# Editing a nanobody against a Bacillales acylphosphatase

Target acylphosphatase: MIKQHIVVHGKVQGVGFRNFTLAEARKLGIKGWVRNKANGTVEIEAEGTEKKMGHFLDSIAEGSKFSKVQNLDISEIDAVQHKGTFEVKY

Starting nanobody: EVQLVESGGGLVQPGGSLTLSCAASGFTISTYLLAWYRQAPGKKRELVAYIFSSGLPTYMKSVKGRFTISRDNAKNSVYLQMNSLRAEDTAVYYCAALSTRSFEEYWGQGTLVTVSS

Computed backbone of the complex, before any changes:
Amino acid sequence: MIKQHIVVHGKVQGVGFRNFTLAEARKLGIKGWVRNKANGTVEIEAEGTEKKMGHFLDSIAEGSKFSKVQNLDISEIDAVQHKGTFEVKY
Amino acid sequence: EVQLVESGGGLVQPGGSLTLSCAASGFTISTYLLAWYRQAPGKKRELVAYIFSSGLPTYMKSVKGRFTISRDNAKNSVYLQMNSLRAEDTAVYYCAALSTRSFEEYWGQGTLVTVSS
């Protein structure tokens, strides 16, 4: 199991990126959450197998149709807060 | 036969540099997420860097600014340039490939990097 905190930089707010992230996470069985940050970034905490996390992160790096992902800052973390699913936080 | 073969490991002084290479055979890397992992003695394997199928790289905090991951799809290879090496970088380094269209993953056998005076 991989547990990661991810900050997504680029044109990633106001373009459907959180819902894109939610859809990808649920498709892959990734647990965690996504939210917009006041500084214009998108913040994700995510948990899954190495294989599923790799696919999830590759999808996030490619981004949705109207987004432009410029950088991902990834840190390993000890725990991801979730109830067995992936959710949008506001 | 699918293989990933790492090379370029060795003994290096603190502050030195090494370039690791990983050559893929039996599959084409262009649609794969590529990664370097490392495992120090007695520790869990840890992520070092990803390079996504788009070409976007990302790095763990401990190596950011010192290491550079790159891919060359024409040569079917992935590289890790390691600069400003420290004793804590001593580990066996593994290259890995993850399919973006299936859950297939491939791993190399590893190459040893020792940073010691």
């Amino acid at each position: 199991m991989i547990k990661q905190h991810i900050v997504v930089h680029g044109k990633v707010q106001g373009v459907g990126f959180r819902n894109f992230t939610l859809a990808e996470a649920r498709k892959l069985g990734i647990k965690g959450w996504v939210r917009n940050k006041a500084n214009g970034t998108v913040e994700i905490e995510a948990e899954g197998t190495e294989k599923k996390m790799g696919h999830f992160l590759d999808s996030i790096a490619e981004g949705s149709k109207f987004s432009k992902v410029q950088n991902l800052d990834i840190s390993e973390i000890d725990a991801v807060q979730h109830k067995g699913t992936f959710e949008v936080k506001y | 036969e699918v293989q990933l073969v790492e090379s370029g490991g060795g003994l290096v002084q603190p502050g030195g540099s090494l370039t690791l290479s990983c050559a893929a055979s039996g599959f084409t890397i262009s649609t794969y997420l590529l990664a370097w992992y490392r495992q120090a003695p007695g520790k869990k394997r840890e992520l070092v860097a990803y390079i996504f199928s788009s070409g976007l790289p990302t790095y763990m905090k401990s190596v950011k600014g010192r290491f550079t991951i790159s891919r060359d799809n024409a040569k079917n290879s992935v590289y890790l340039q390691m600069n400003s090496l420290r004793a804590e970088d001593t580990a066996v380094y593994y290259c890995a490939a993850l399919s973006t269209r299936s859950f297939e993953e491939y791993w190399g056998q590893g190459t040893l990097v020792t940073v010691s005076s």

The site combined a helical stretch of the target, from E50 to E62, with strand residues Q4 and V69 to E76. All structures and outcomes here were model predictions, not experimental measurements. Numbering is sequential along each chain rather than by an antibody scheme, and residues belong to the binder unless marked as the target's.

In the starting design, CDR2 bridged helix and strand, while L33 of CDR1 and part of CDR3 lay against the helix. Framework residues R45 and K64 formed salt bridges with target E50 and D73, respectively. Each candidate was made from, and compared with, the best design so far, called the baseline.

## The three loops along the helix

The first candidate carried L33->Y and Y50->D; predicted affinity fell far below the baseline. L33 had rested on target G54, and Y50 on target L57 and I74. The candidate could not be placed reliably, so its contacts were unknown. Crowding against the helix or a charge beside nonpolar side chains could each have been responsible.

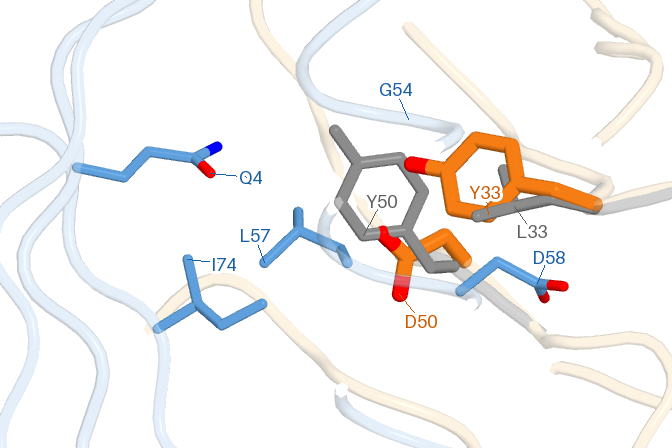
Y50->D and L33->Y, laid onto the earlier pose near target G54, L57 and I74, with old side chains gray, new ones orange and target residues blue. These views use one predicted model apiece and draw its polar contacts as dashes; the description keeps to bonds found in a majority of the models.

Computed affinity following S102->T turned out about the same. Neither serine nor threonine made a lasting contact with the target from this CDR3 position, so the extra methyl group apparently had nothing to engage. S102 stayed.

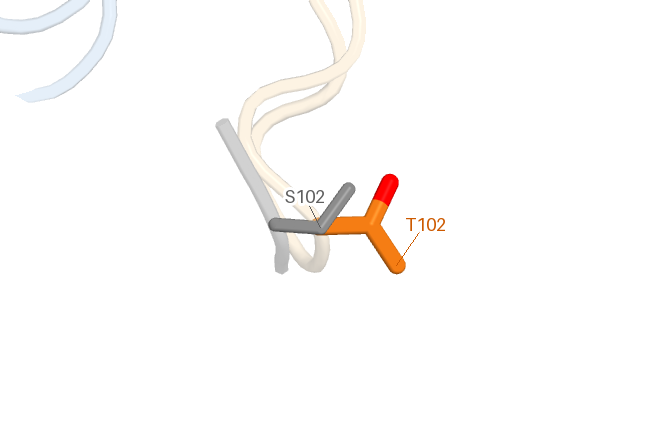
S102->T, with no target residue near enough to be drawn.

Once S53->T was made, the binder was predicted to grip the target more tightly. S53 in CDR2 had hydrogen-bonded to target D58 through both backbone and side chain. Threonine kept both bonds and also packed against that aspartate, suggesting that its methyl group added useful contact without displacing the hydroxyl. This became the baseline.

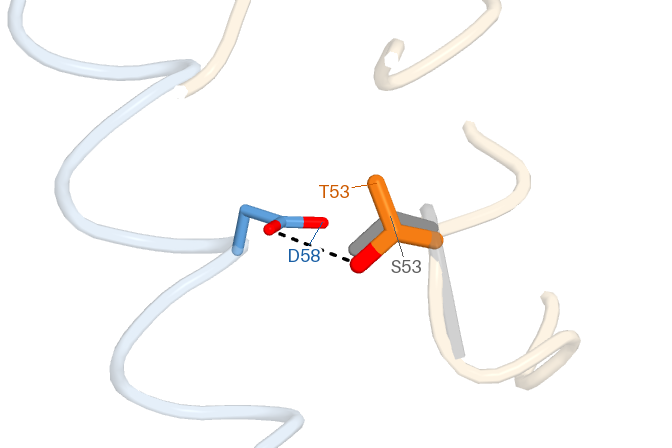
S53->T beside target D58.

Modelled binding after Y50->L deteriorated sharply. The tyrosine had covered target L57 and I74, where helix and strand meet, and with leucine no dependable binding arrangement emerged. Hydrophobic character alone therefore seemed insufficient: leucine lacks the reach, flat ring and hydroxyl of tyrosine.

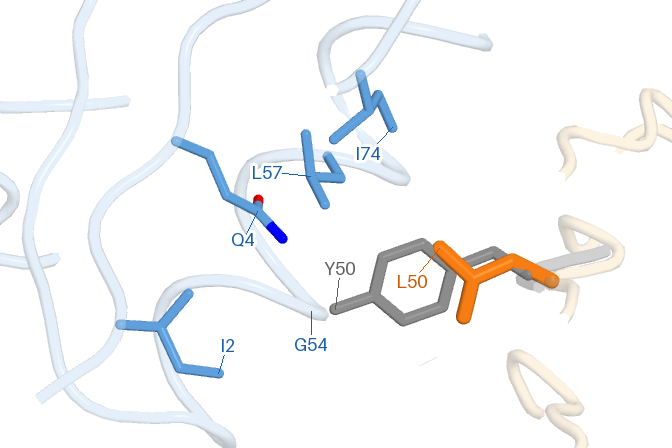
Y50->L among target Q4, G54, L57 and I74.

Against the baseline, T53->I with L98->F greatly lowered predicted affinity. Isoleucine removed the hydroxyl that had bonded to target D58, and phenylalanine enlarged a CDR3 residue that had only grazed target E50 and G54. The resulting complex was too uncertain to interpret, and neither edit could be singled out.

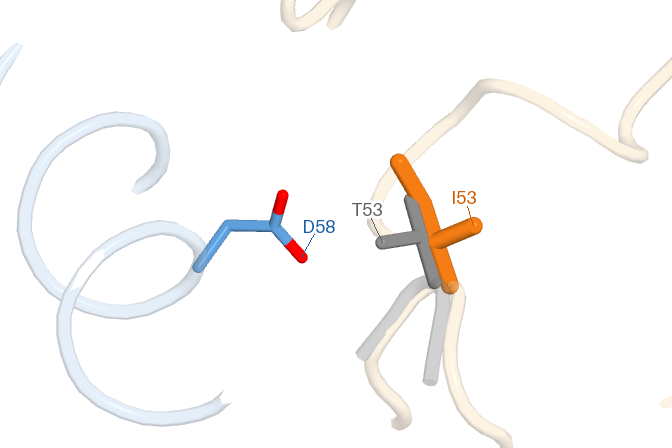
T53->I beside target D58.

The next candidate carried S54->N and S99->N; predicted affinity rose above the baseline. S54 had lacked a steady partner, whereas the longer N54 hydrogen-bonded to the backbone of target A61. Position 99 made no lasting contact either way. Elsewhere, L98 settled against target K51 and G54, and T100 against target H55, while Y50 lost its packing with target I74. The new bond was a plausible contributor, although the edits were not tested separately. Both were carried forward.

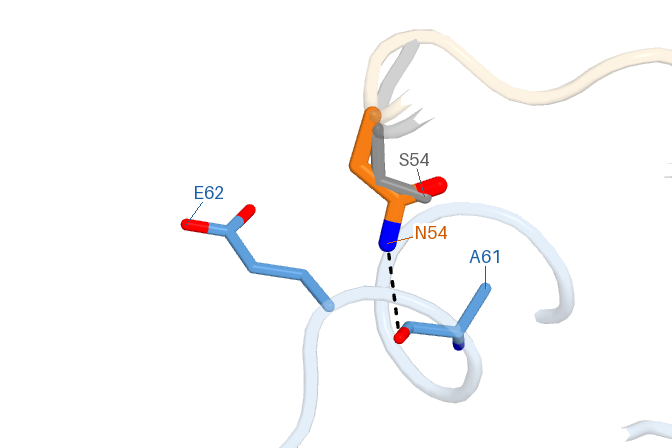
S54->N near target A61 and E62.

## CDR2 between helix and strand

Computed affinity following L33->H, F52->N and E105->Q turned out far lower. F52 had spanned target L57, D58, A61 and L72, while L33 met target G54 and E105 met target K51. No trustworthy placement remained. Exchanging a broad ring for a small polar amide probably sacrificed packing, but the other edits may have contributed.

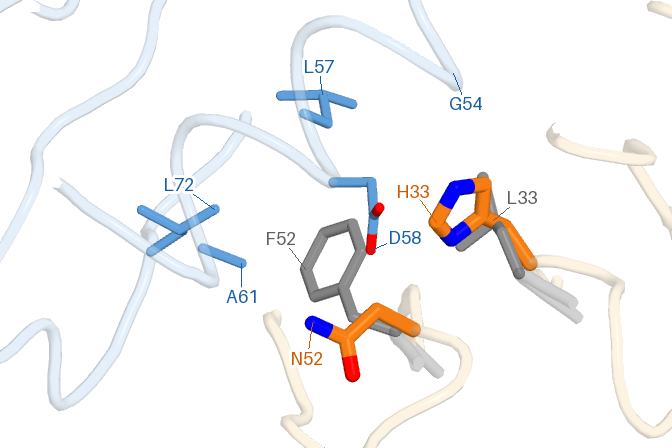
F52->N and L33->H near target G54, L57, D58, A61 and L72.

Once F52->V, T100->N and E105->Y were made, the binder was expected to hold the target much more loosely. The edits touched the ring between helix and strand, the threonine lying against target H55 and D58, and the glutamate beside target K51. Valine may have been too short to replace the ring, but the new contacts could not be established to support that reading.

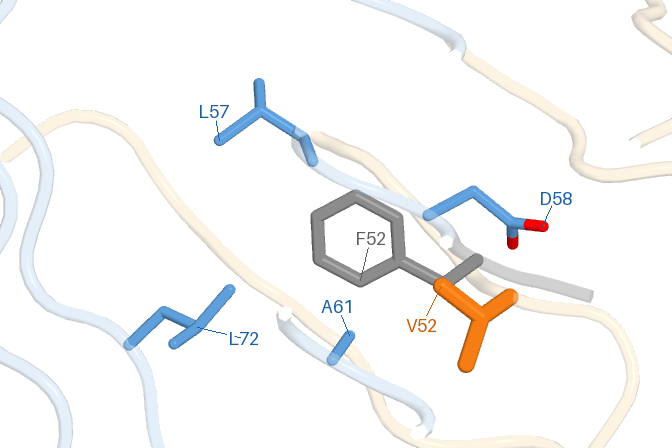
F52->V facing target L57, D58, A61 and L72.

Predicted binding after T58->I worsened greatly. T58 had hydrogen-bonded to the backbone of target L72 and leaned on target I74; with isoleucine, the binder had no well-defined position. Both side chains branch close to the backbone, but isoleucine has an ethyl group in place of the hydroxyl. Losing the bond to the strand, adding bulk, or both likely explained the drop.

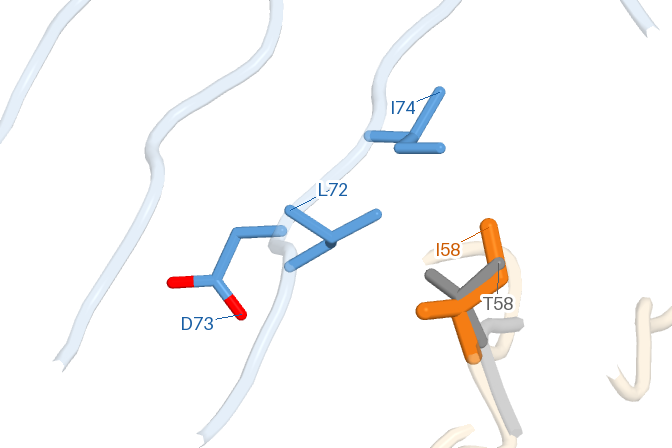
T58->I alongside target L72, D73 and I74.

Relative to the baseline, L33->F, F52->Y and L98->D lowered modelled affinity by a wide margin. The leucines had both met target G54, with L98 also against target K51, and F52 had bridged helix and strand. The candidate gave no reliable complex. Glycine lets a partner approach a helix closely, so a larger ring or a buried charge there may have fitted poorly, as might a hydroxyl added at position 52.

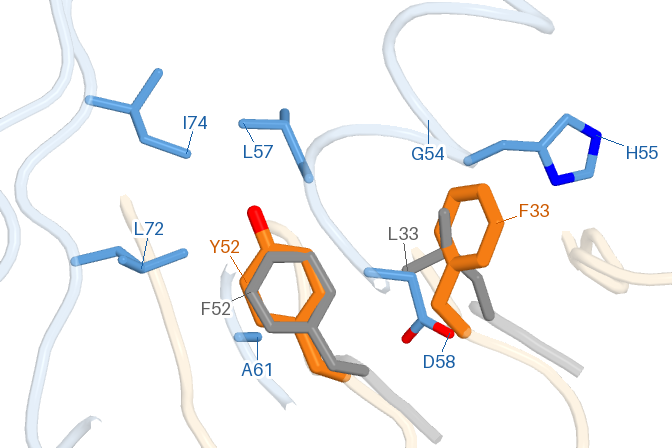
F52->Y and L33->F around target G54, L57, D58, A61 and L72.

Another candidate combined F52->H and F103->Y; predicted affinity decreased steeply. H52 still reached target L57, D58 and A61, and gained a hydrogen bond to the aspartate, but lost target L72. Y103 kept the contacts of F103 apart from target K52. Among other shifts, T58 lost its bond to the strand and framework E46 came near the like-charged target E76. This suggested that new bonds to the helix could not offset a poorer fit along the strand, though neither edit was isolated.

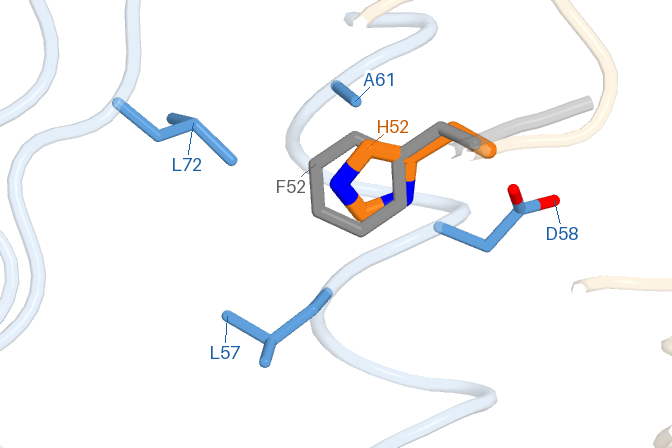
F52->H with target L57, D58, A61 and L72.

Computed affinity following Y50->F and T53->K turned out much lower. Y50 had lain against target L57, and T53 had bonded to target D58; the replacements could not be located with confidence. Each edit removed a hydroxyl, and either loss might have mattered. Offering a positive charge near the target's acidic D58 and E62 did not rescue the pair.

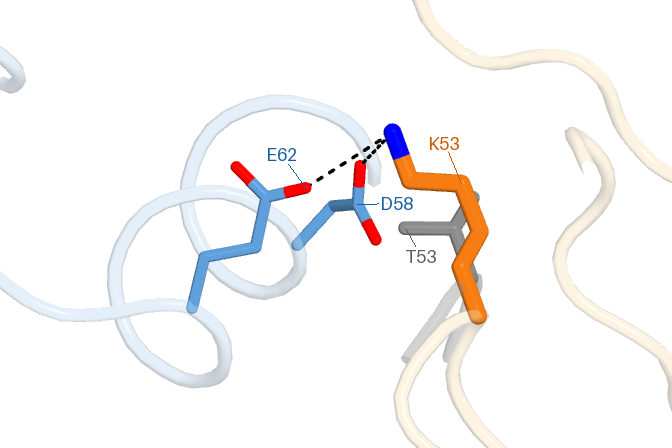
T53->K near target D58 and E62.

## CDR3 at the start of the helix

With F103->L in place, the binder was predicted to grip about as tightly as the baseline. F103 had contacted target L28, K51, K52 and H55, including a backbone hydrogen bond to target K51. Leucine kept only the packing with target K51 and H55, while Y50 regained target I74. The ring appeared dispensable despite its broad footprint, but the baseline was left unchanged.

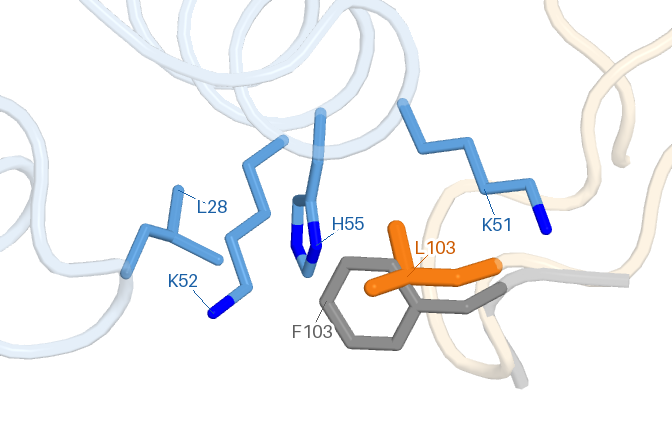
F103->L near target L28, K51, K52 and H55.

Modelled binding after F103->L, E104->D and E105->L improved. L103 touched only target H55, position 104 still had no steady partner, and L105 lay against target K51 as the glutamate had. Y50 again recovered target I74. Since F103->L alone had made little difference, the gain presumably needed at least one of the other edits. Leucine might suit the nonpolar stem of the lysine, with which E105 had shown no salt bridge, but the contacts did not settle this. All three edits entered the baseline.

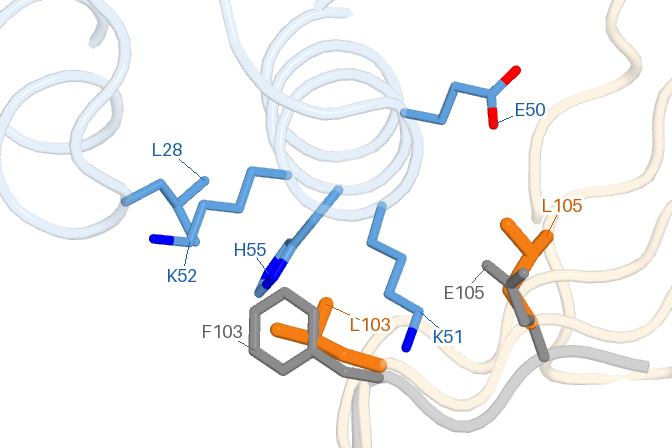
F103->L and E105->L near target L28, E50, K51, K52 and H55.

On this baseline, L103->D kept predicted affinity roughly level. Where leucine had simply rested on target H55, aspartate hydrogen-bonded to it, formed a salt bridge with target K52, and met target K51 through packing and a backbone hydrogen bond. Y50, L98 and W107 also gained contacts with the helix. The cost of stripping water from charged groups may have cancelled these additions. L103 was retained.

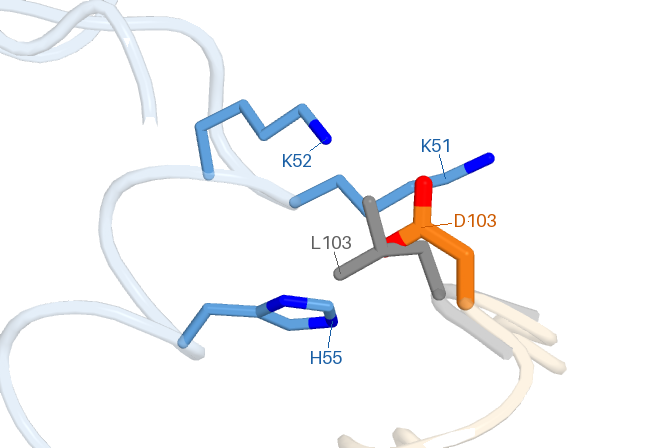
L103->D beside target K51, K52 and H55.

## CDR2 and the framework along the strand

The candidate with Y50->N had far lower predicted affinity than the baseline. Tyrosine had packed against target L57 and I74, whereas asparagine only brushed the former. Framework M60 also lost target S75 and E76. Together with the leucine result, this suggested that the large ring filled the space between helix and strand and helped seat the neighbouring framework.

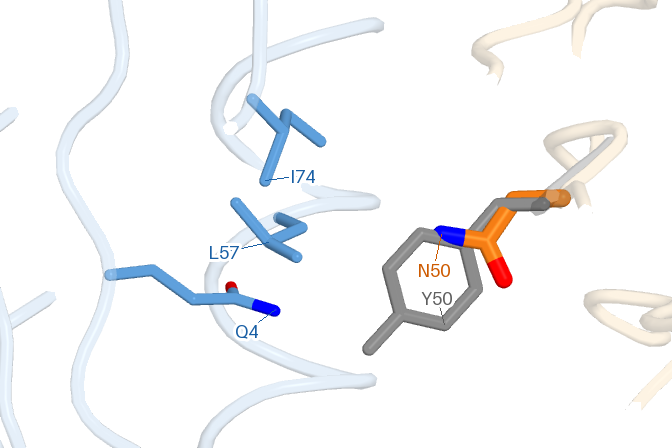
Y50->N near target Q4, L57 and I74.

Computed affinity following T58->V, T100->S and L103->Y turned out lower. V58 preserved packing with target L72 and I74 but lost the hydrogen bond to the strand. S100 kept its backbone bond to target H55 and its contact with target D58, but no longer packed against the histidine. Y103 added target L28 and K51, while L56 and M60 lost target Q70 and S75, respectively. The result was consistent with a role for the T58 hydroxyl, without isolating it.

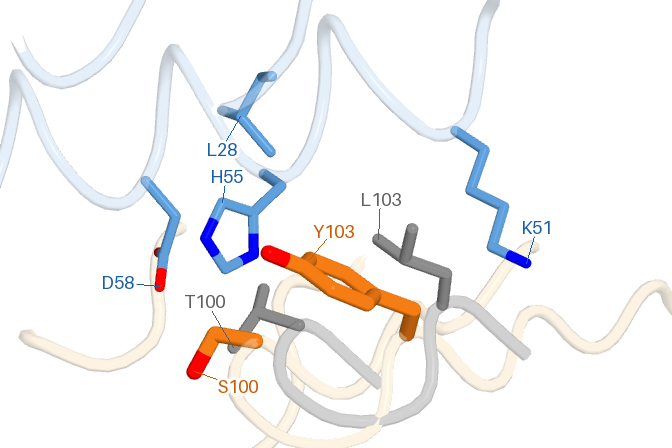
T100->S and L103->Y near target L28, K51, H55 and D58.

Once L56->I, P57->T and L103->F were made, the expected grip was looser. I56 met target V69 in place of target Q70 and N71, position 57 still only skimmed target N71, and F103 recovered target L28, K51 and K52. Phenylalanine and leucine had earlier been comparable at 103, so the CDR2 edits were the likelier cause, through shifted packing or loss of proline's restraint on the loop.

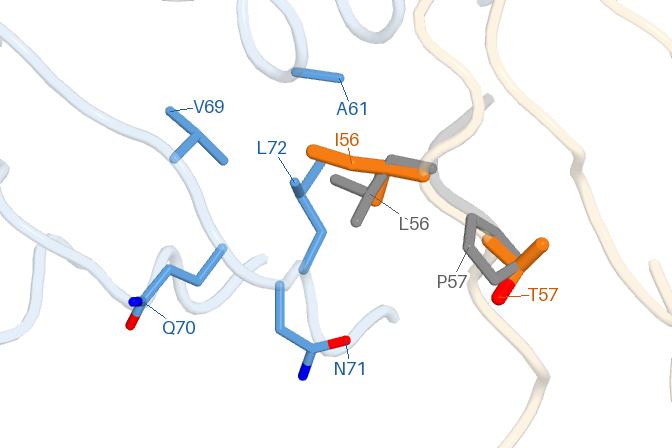
L56->I and P57->T along target V69, Q70, N71 and L72.

Predicted binding after Y50->E, F52->L and Y59->F deteriorated severely. Y50 and F52 had together covered target L57, L72 and I74, while Y59 had made only marginal contact with target I74. No credible arrangement of the complex remained. Removing both central rings and putting a charge by that nonpolar patch was a likely cause, and the baseline stood.

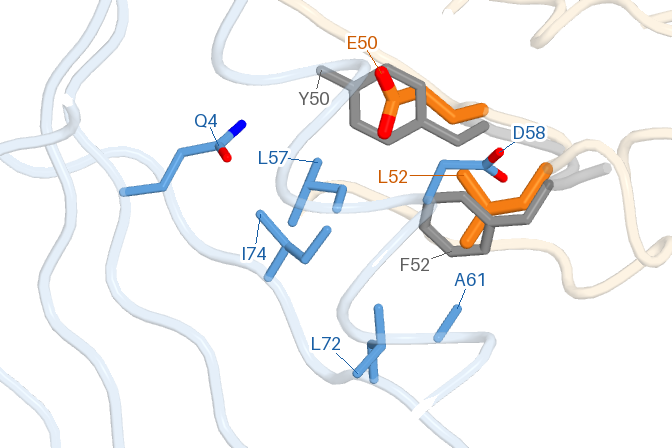
F52->L and Y50->E facing target L57, D58, A61, L72 and I74.

## The whole interface

The best design carried S53->T, S54->N, S99->N, F103->L, E104->D and E105->L. It was predicted to bind far better than the starting nanobody, with a confidently modelled interface.

Final nanobody: EVQLVESGGGLVQPGGSLTLSCAASGFTISTYLLAWYRQAPGKKRELVAYIFTNGLPTYMKSVKGRFTISRDNAKNSVYLQMNSLRAEDTAVYYCAALNTRSLDLYWGQGTLVTVSS

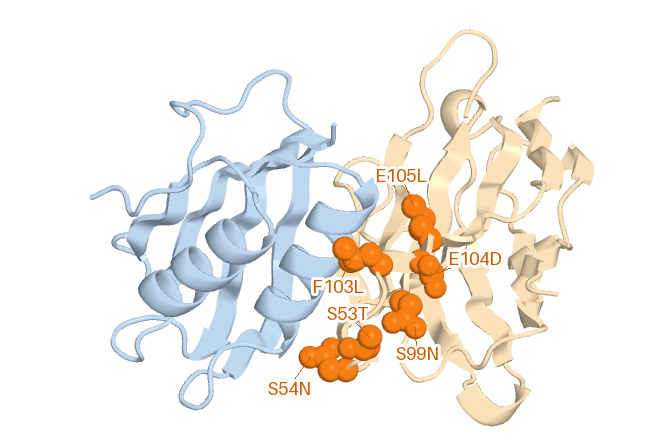
The final complex, with the target pale blue, the binder pale orange and side chains that differ from the start as orange spheres.

The predictions favored a binder that covered the nonpolar patch of target L57, L72 and I74 with Y50 and F52. Single edits supported tyrosine over smaller residues at 50; every replacement of F52 also fared badly, though always alongside other edits. Around those rings, short polar side chains were favored: T53 for target D58, T58 for the backbone of target L72 and, less certainly, N54 for the backbone of target A61.

The favored design also placed leucines at 33, 98 and 105 over target G54 and K51, with T100 on the helix and L56 on the strand, although none was tested alone. M60 and the framework salt bridges were never edited. Position 103 accepted phenylalanine, leucine or aspartate, so extra contacts there did not imply tighter predicted binding. The predictions argued mainly against shrinking the central rings, putting charge in their place, and giving up the threonine hydroxyls that tied CDR2 to the helix and the strand.